# Fitting a nanobody to FKBP1A

The binder covers a hydrophobic pocket on the peptidyl-prolyl isomerase FKBP1A. Aromatic side chains line the cavity, while loops and charged residues form its rim.

Target sequence: MGVQVETISPGDGRTFPKRGQTCVVHYTGMLEDGKKFDSSRDRNKPFKFMLGKQEVIRGWEEGVAQMSVGQRAKLTISPDYAYGATGHPGIIPPHATLVFDVELLKLE

Starting nanobody: QLQLVESGGGLVQAGGSMRLSCAASRNIDGYIQGWHRQAPGKQRELVAKIYLGIILYADSVKGRFTISRDNTKNTVYLQMNSLKVEDTAVYYCAAQEIVGTPRYWGQGTQVTVSS

Modelled complex:
């Protein structure tokens, strides 16, 4: 349970996000069946968040922290590390396992 | 820090119309945006939500209220038609990134529908 990180493309293997650093990523979010609900790539704008500030769901906090710069990975996130029993009505169903394709572009 | 500012509330007669606006302090393209309301003695409830091309309305407002966005102005609107006394409430604008944990709220704007 929690978050599983599966490498799609390796990163540098040595530069990992630290608490307080801003992670700059591209992502595509999907339901477990593969239905896309969002993508920063569609907006042509990387997404940024500061690690360790609870700015993102727990699966991202723990998952992206395991990635090195340049890595692209599949994050499989259990509901309790995402939106739980509530979901986000109309968008994320209750008890949804989420799958994210995340690329860590850089740290700032 | 994301700030949301509601405007457009006030007093209106039943059967009338009113448009609420919610201006964001920066671009929030890709956020889930919406309107909630809280009547006296009641819990805050979702009124309308917009996310990319997805729109959801509470059953009590379907056919009367319309949510829309103008991304060039970082503003979301709630057009309220055929207003009823039961629509009287403080209306709150909300925004949240889909992966984000915090939900940002405005300070609220009072809508009073008189009979």
């Amino acid at each position: 349970m929690g978050v599983q990180v599966e490498t799609i493309s390796p990163g540098d293997g040595r530069t990992f996000p630290k608490r307080g650093q801003t992670c700059v990523v591209h992502y595509t979010g999907m339901l477990e069946d593969g239905k896309k609900f969002d993508s920063s790539r569609d907006r042509n704008k990387p997404f940024k968040f500061m690690l360790g500030k609870q700015e993102v769901i727990r699966g991202w906090e723990e998952g992206v922290a395991q990635m090195s710069v340049g890595q692209r990975a599949k994050l499989t996130i259990s509901p309790d590390y995402a939106y739980g029993a509530t979901g986000h009505p109309g968008i994320i169903p209750p008890h949804a396992t989420l799958v994210f394709d995340v690329e860590l572009l850089k740290l700032e | 820090q994301l700030q949301l500012v509601e405007s457009g509330g006030g007093l209106v007669q039943a059967g009338g119309s009113m448009r609420l606006s919610c201006a964001a302090s920066r671009n929030i393209d890709g956020y889930i945006q919406g309107w909630h309301r809280q009547a006296p003695g009641k819990q805050r409830e979702l009124v309308a939500k917009i996310y990319l091309g997805i729109i959801l309305y509470a059953d009590s407002v379907k056919g009367r209220f319309t949510i829309s966005r103008d991304n060039t102005k970082n503003t979301v609107y709630l057009q309220m038609n055929s207003l009823k006394v039961e629509d009287t409430a403080v209306y709150y604008c909300a925004a949240q990134e889909i992966v984000g944990t915090p939900r940002y709220w405005g300070q609220g704007t009072q809508v009073t529908v008189s009979s």

Initially, the binder's CDR3 loop places V99 against target F47, W60 and F100, with I98 beside it. CDR1 and CDR2 meet the target loop running from H88 to I91. Numbering is sequential along each chain rather than by an antibody scheme, and residues belong to the binder unless assigned to the target.

All structures and binding outcomes here are computed, not measured. Each variant is built on the running best, beginning with the starting nanobody.

## L56Y and V99L

Would you keep the L56Y and V99L variant or drop it?

Prediction: Drop it; modelled binding suffers. In the pocket, L99 retains valine's contacts and also reaches target Y27 and I57. In CDR2, Y56 rests on target P89, as leucine did. These contacts do not explain the decline.

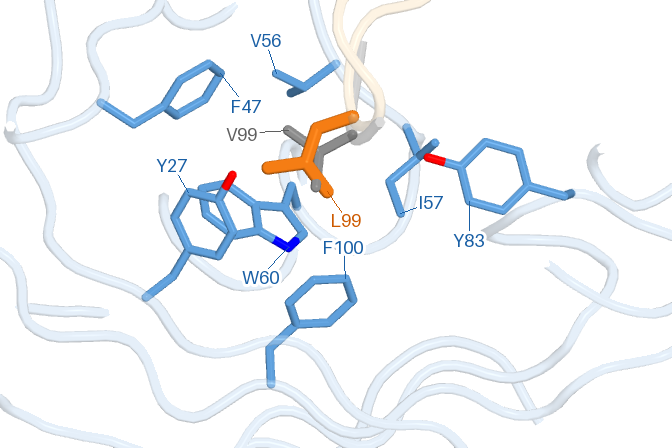
V99L near target Y27, W60 and F100, with the old side chain gray, the new one orange and target residues blue. These views use one predicted model apiece and draw its polar contacts as dashes; the text follows the consensus of the predictions, so the two can differ.

## G30D and I98W

What verdict would you give G30D with I98W for binding the target?

Prediction: Strongly unfavourable; no reliable complex emerges. G30 in CDR1 only grazes target D38 and R43, whereas I98 lies against target F37, D38 and I92. Tryptophan may be too bulky there, though neither change is tested alone.

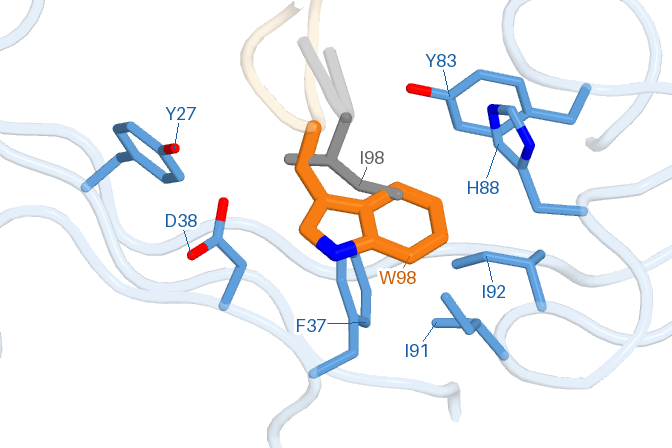
I98W among target F37, D38, Y83 and I92.

## I98L, V99L and G100K

Is the I98L, V99L and G100K variant an upgrade over the running best?

Prediction: Yes, it is a computed upgrade and becomes the running best. Where glycine made little contact, K100 lies along target F47 and F49, forms a salt bridge with target E55 and hydrogen-bonds to the target K48 backbone. Lysine's hydrocarbon stem and charged tip seem suited to this aromatic and acidic patch.

L98 trades packing against target D38 for Y83, H88 and I91, and L99 again adds target Y27 and I57. Together the changes prevail despite losses, including Q96's hydrogen bond to target H88.

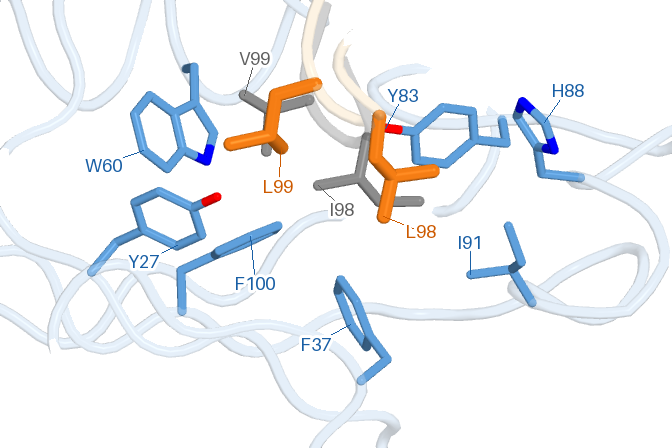
V99L and I98L among target Y27, F37, W60 and Y83.

## I32Q and K100I

Would you keep or drop the variant carrying I32Q and K100I?

Prediction: Drop it; expected binding suffers badly, and the binder cannot be placed with confidence. Q32 puts a polar amide where CDR1's isoleucine met target H88 and I91. I100 lacks the charge that paired with target E55. Either change could be responsible.

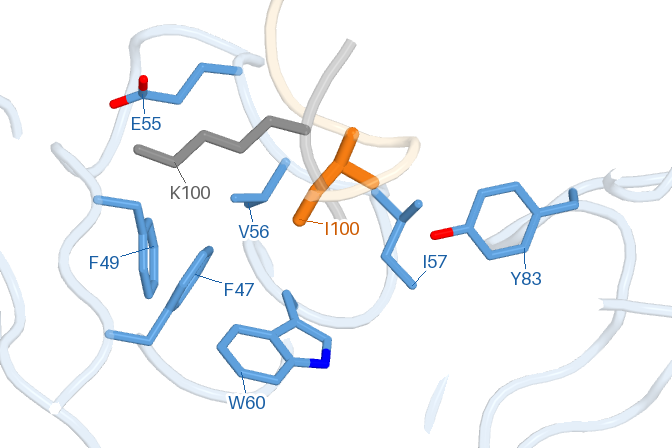
K100I laid onto the earlier pose, near target F47, F49 and E55.

## L99I and T101N

What is your verdict on L99I with T101N?

Prediction: Unfavourable; computed binding goes down. I99 gains target V56 but stops packing against target F47 and I57, so branching nearer the backbone may fit the pocket less well. N101 keeps threonine's backbone bond to target E55 and adds hydrogen bonds to the target Q54 and V56 backbones, yet the pair still loses.

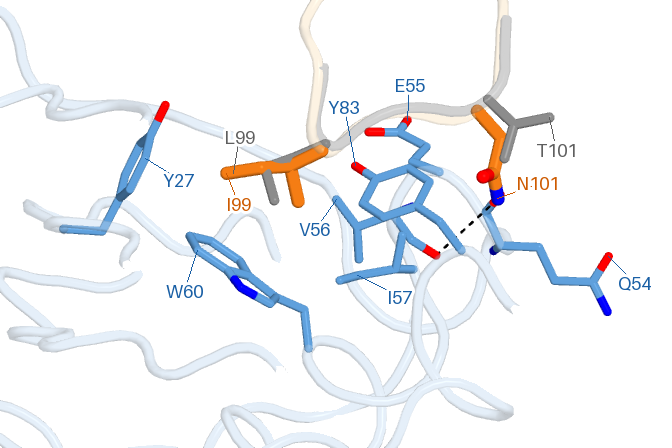
L99I and T101N beside target Q54, E55, V56 and W60.

## G30D and Y51F

Is G30D with Y51F an upgrade for binding?

Prediction: Yes, it is an expected upgrade, and both changes carry forward. D30 replaces glycine's glancing contact with salt bridges to target R43 and K45, a plausible match for this basic rim. In CDR2, F51 gives up tyrosine's hydrogen bond to target D38 but keeps its ring against target D38 and I91. Q96 also regains its bond to target H88.

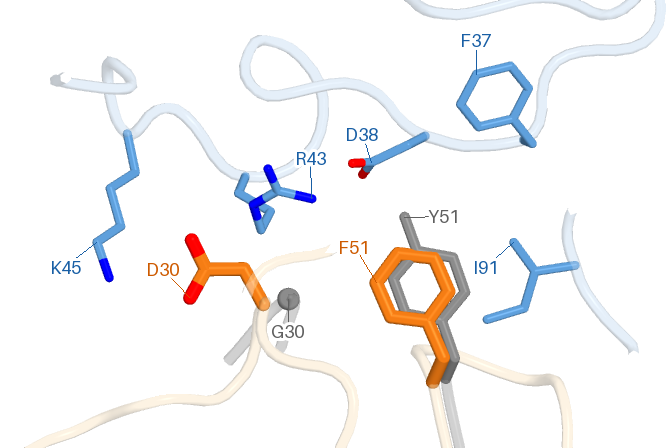
Y51F and G30D near target D38, R43, K45 and I91.

## Q96L and E97Y

Would you keep Q96L with E97Y, or drop the pair?

Prediction: Drop it; predicted binding suffers greatly. In CDR3, Y97 packs against target F47, which glutamate only brushed, and hydrogen-bonds to target Y27 and R43. However, nonpolar L96 loses the bond to target H88, and L98 loses contact with target I91. Those losses may outweigh the additions.

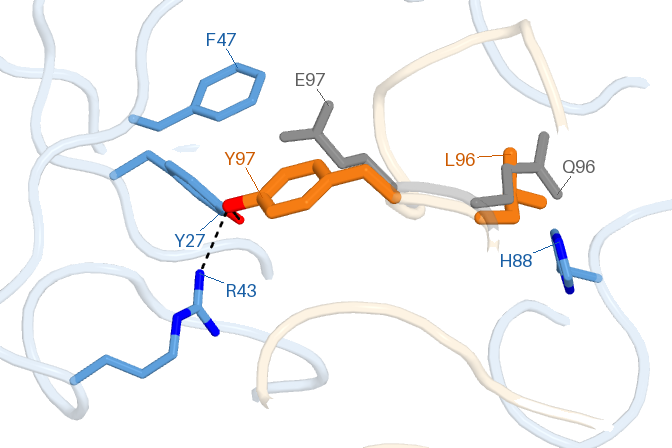
E97Y and Q96L with target Y27, R43, F47 and H88.

## F51I and L99F

How would you judge F51I with L99F for binding?

Prediction: Very unfavourable; the modelled complex has no dependable arrangement. I51 removes the ring lying against target D38 and I91. F99 brings a larger, rigid group to leucine's place beside target W60 and F100, so crowding is one possible cause.

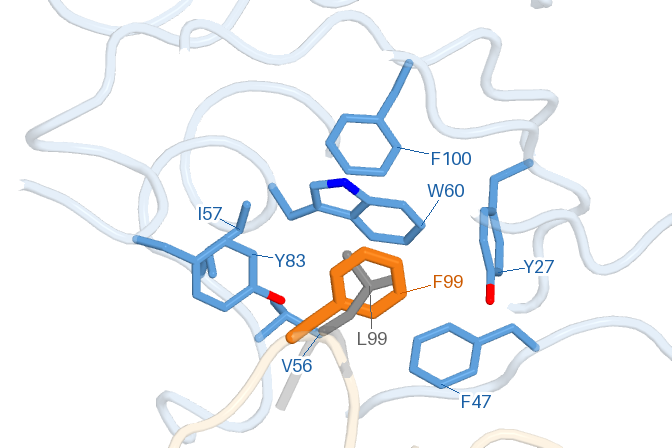
L99F among target Y27, F47, W60 and F100.

## F51L and K100H

Is F51L with K100H an upgrade over the running best?

Prediction: No, it is a large computed downgrade, with no trustworthy binding geometry. L51 stays hydrophobic but offers no flat ring to target I91. Histidine is shorter than lysine and mostly uncharged, so it probably cannot maintain the salt bridge to target E55.

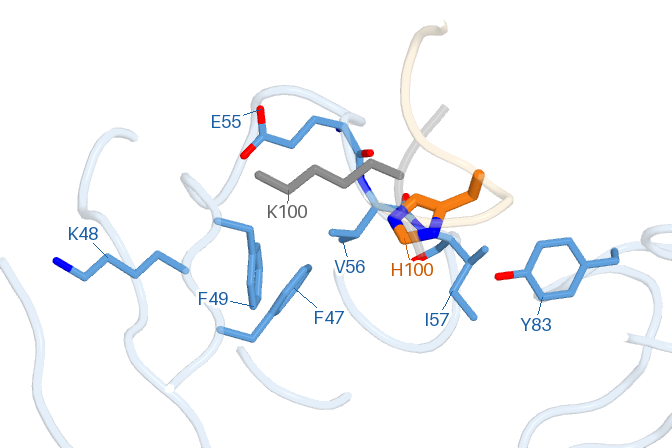
K100H laid onto the earlier pose, beside target F47, K48, F49 and E55.

## F51M and L99D

Should the F51M and L99D variant be kept or dropped?

Prediction: Drop it; modelled binding suffers severely, leaving the binder's placement uncertain. D99 would put a charge where leucine meets the target's aromatic lining, and burying a carboxylate is usually costly. M51 also replaces the ring beside target I91 with a flexible chain.

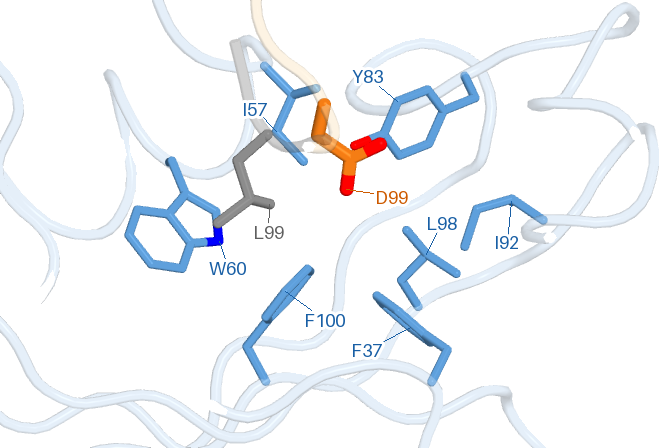
L99D laid onto the earlier pose, near target I57, W60 and F100.

## L52Q, L56Y and Q96E

What verdict would you give L52Q, L56Y and Q96E together?

Prediction: Neutral; expected binding is about flat, so the running best stands. In CDR2, Q52 turns a marginal contact into a hydrogen bond with target D38, and Y56 covers target G90 as well as P89. E96 preserves the bond to target H88. D30 loses its salt bridge to target R43, possibly offsetting the gains.

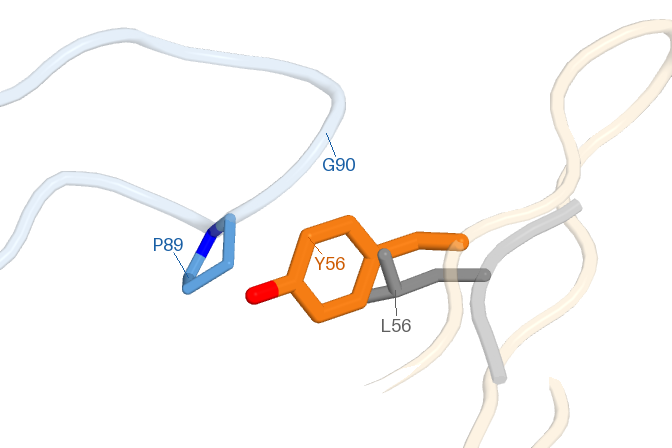
L56Y beside target P89 and G90.

## L52I and L99Y

Does L52I with L99Y upgrade binding?

Prediction: No, it is a steep predicted downgrade. Position 52 remains peripheral. Y99 reaches target F37 and hydrogen-bonds to target D38, but gives up leucine's packing against target I57 and W60. This suggests that the larger, polar ring sits away from the pocket floor.

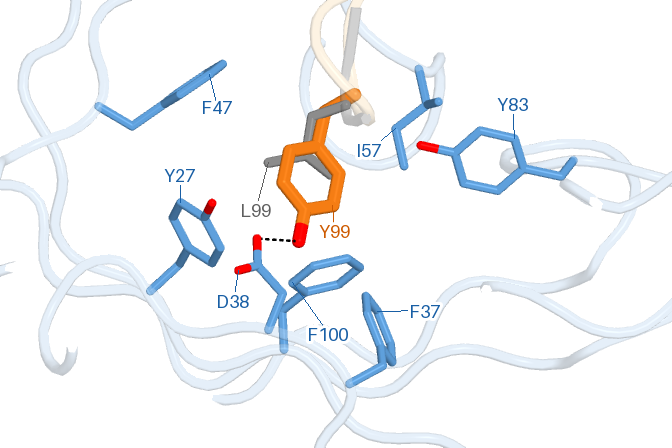
L99Y among target Y27, F37, D38 and I57.

## D30L and L98F

Would you keep the D30L and L98F variant or drop it?

Prediction: Drop it; computed binding suffers heavily, and no convincing complex forms. L30 cannot make aspartate's salt bridges to target R43 and K45. F98 may also overfill the space leucine occupies between target F37, Y83 and I91.

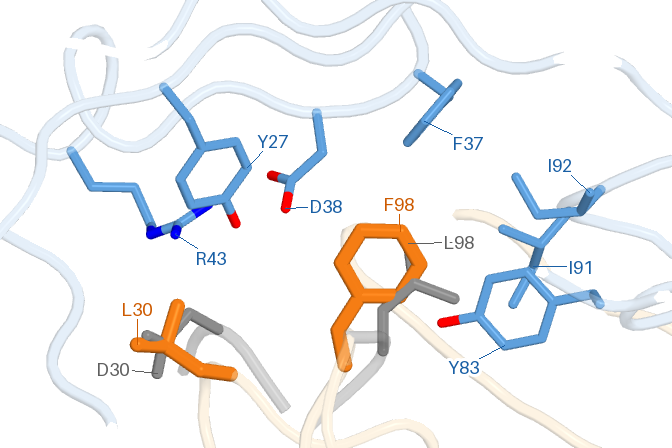
L98F and D30L near target F37, R43, Y83 and I91.

## L52Q and L56Y

What verdict does L52Q with L56Y deserve?

Prediction: Favourable; modelled binding goes up, making this the running best. Q52, like leucine, only skims the target. The broader Y56 extends from target P89 to G90, plausibly because a ring lies well over proline and glycine, and K49 gains packing against target H88. This variant differs from the neutral triple change only in retaining Q96, which suggests glutamine suits that position better than glutamate.

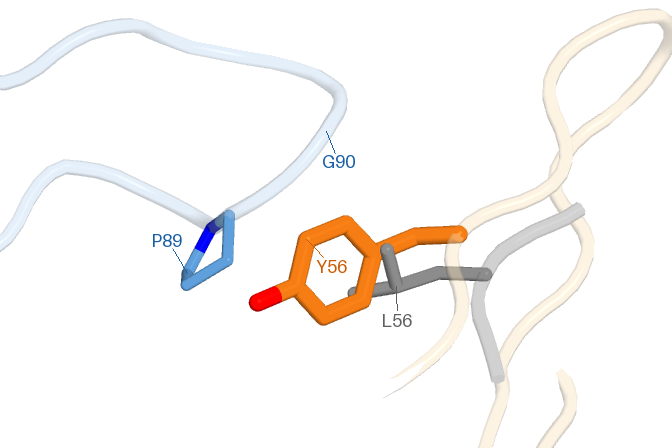
L56Y with target P89 and G90.

## F51W and L98M

Is F51W with L98M an upgrade over the running best?

Prediction: No, it is an expected downgrade. W51 meets target D38 and I91 just as phenylalanine did. M98 loses leucine's packing against target Y83 and H88, and the backbone bond to target Y83 passes to L99, which stops packing against target I57. Unbranched methionine may seat CDR3 less snugly, though W51 could contribute.

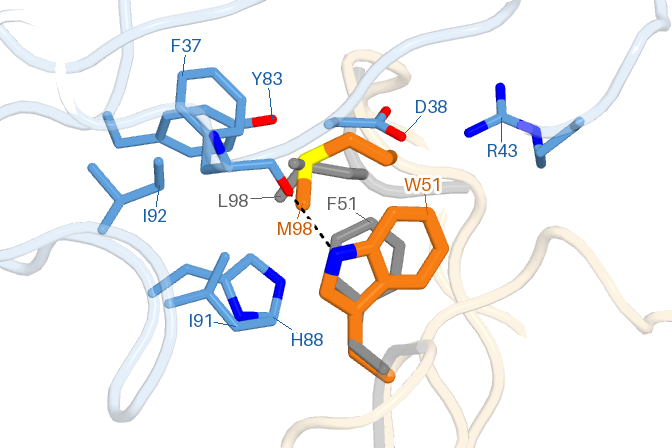
L98M and F51W among target D38, Y83, H88 and I91.

## I54V and P102K

Would you keep or drop I54V with P102K?

Prediction: Keep it; predicted binding improves, and both changes carry forward. V54 in CDR2 only brushes target G90, much as isoleucine did. K102 in CDR3 makes no lasting contact, where proline grazed target E55. T101 gains a hydrogen bond to the target Q54 backbone, perhaps because removing proline lets the loop adjust, but the changed residues' own contacts do not explain the gain.

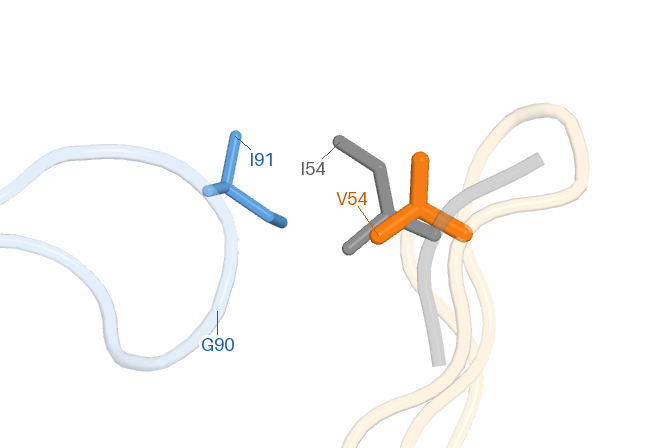
I54V near target G90 and I91.

## What FKBP1A wants from a binder

That last variant is the overall best, predicted to bind far better than the start. It carries G30D, Y51F, L52Q, I54V, L56Y, I98L, V99L, G100K and P102K.

Final sequence: QLQLVESGGGLVQAGGSMRLSCAASRNIDDYIQGWHRQAPGKQRELVAKIFQGVIYYADSVKGRFTISRDNTKNTVYLQMNSLKVEDTAVYYCAAQELLKTKRYWGQGTQVTVSS

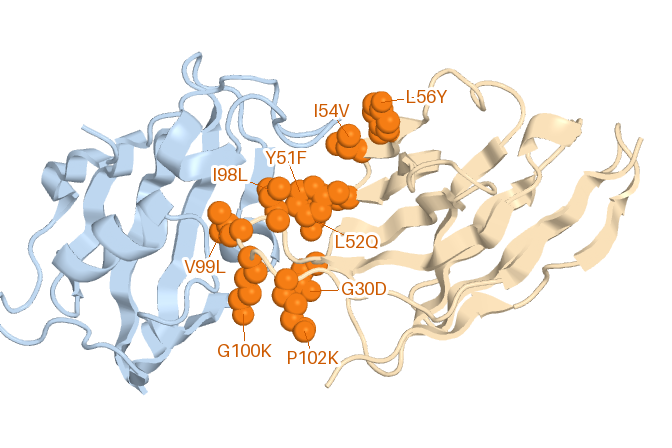
The final complex, with the target pale blue, the binder pale orange and side chains that differ from the start as orange spheres.

The predictions favour medium-sized, branched hydrophobic side chains at the centre. L98 lies against target F37, Y83 and I91, and L99 reaches target W60 and F100, while their backbones hydrogen-bond to target Y83 and I57, respectively. T101 adds bonds to the target Q54 and E55 backbones.

At the rim, they favour complementary charges, with acidic D30 by target R43 and K45, and long, basic K100 by target E55. Along the target's H88 to I91 loop, they favour hydrophobic I32, aromatic F51 and Y56, and hydrogen bonds from K49 and Q96.

They argue against aromatic rings at binder positions 98 and 99, a charge in the pocket, and removal of the rim salt bridges or the ring at 51, although each warning rests on combined changes. Context also matters: L56Y and V99L lose as an initial pair, yet both belong to the design with the best predicted binding.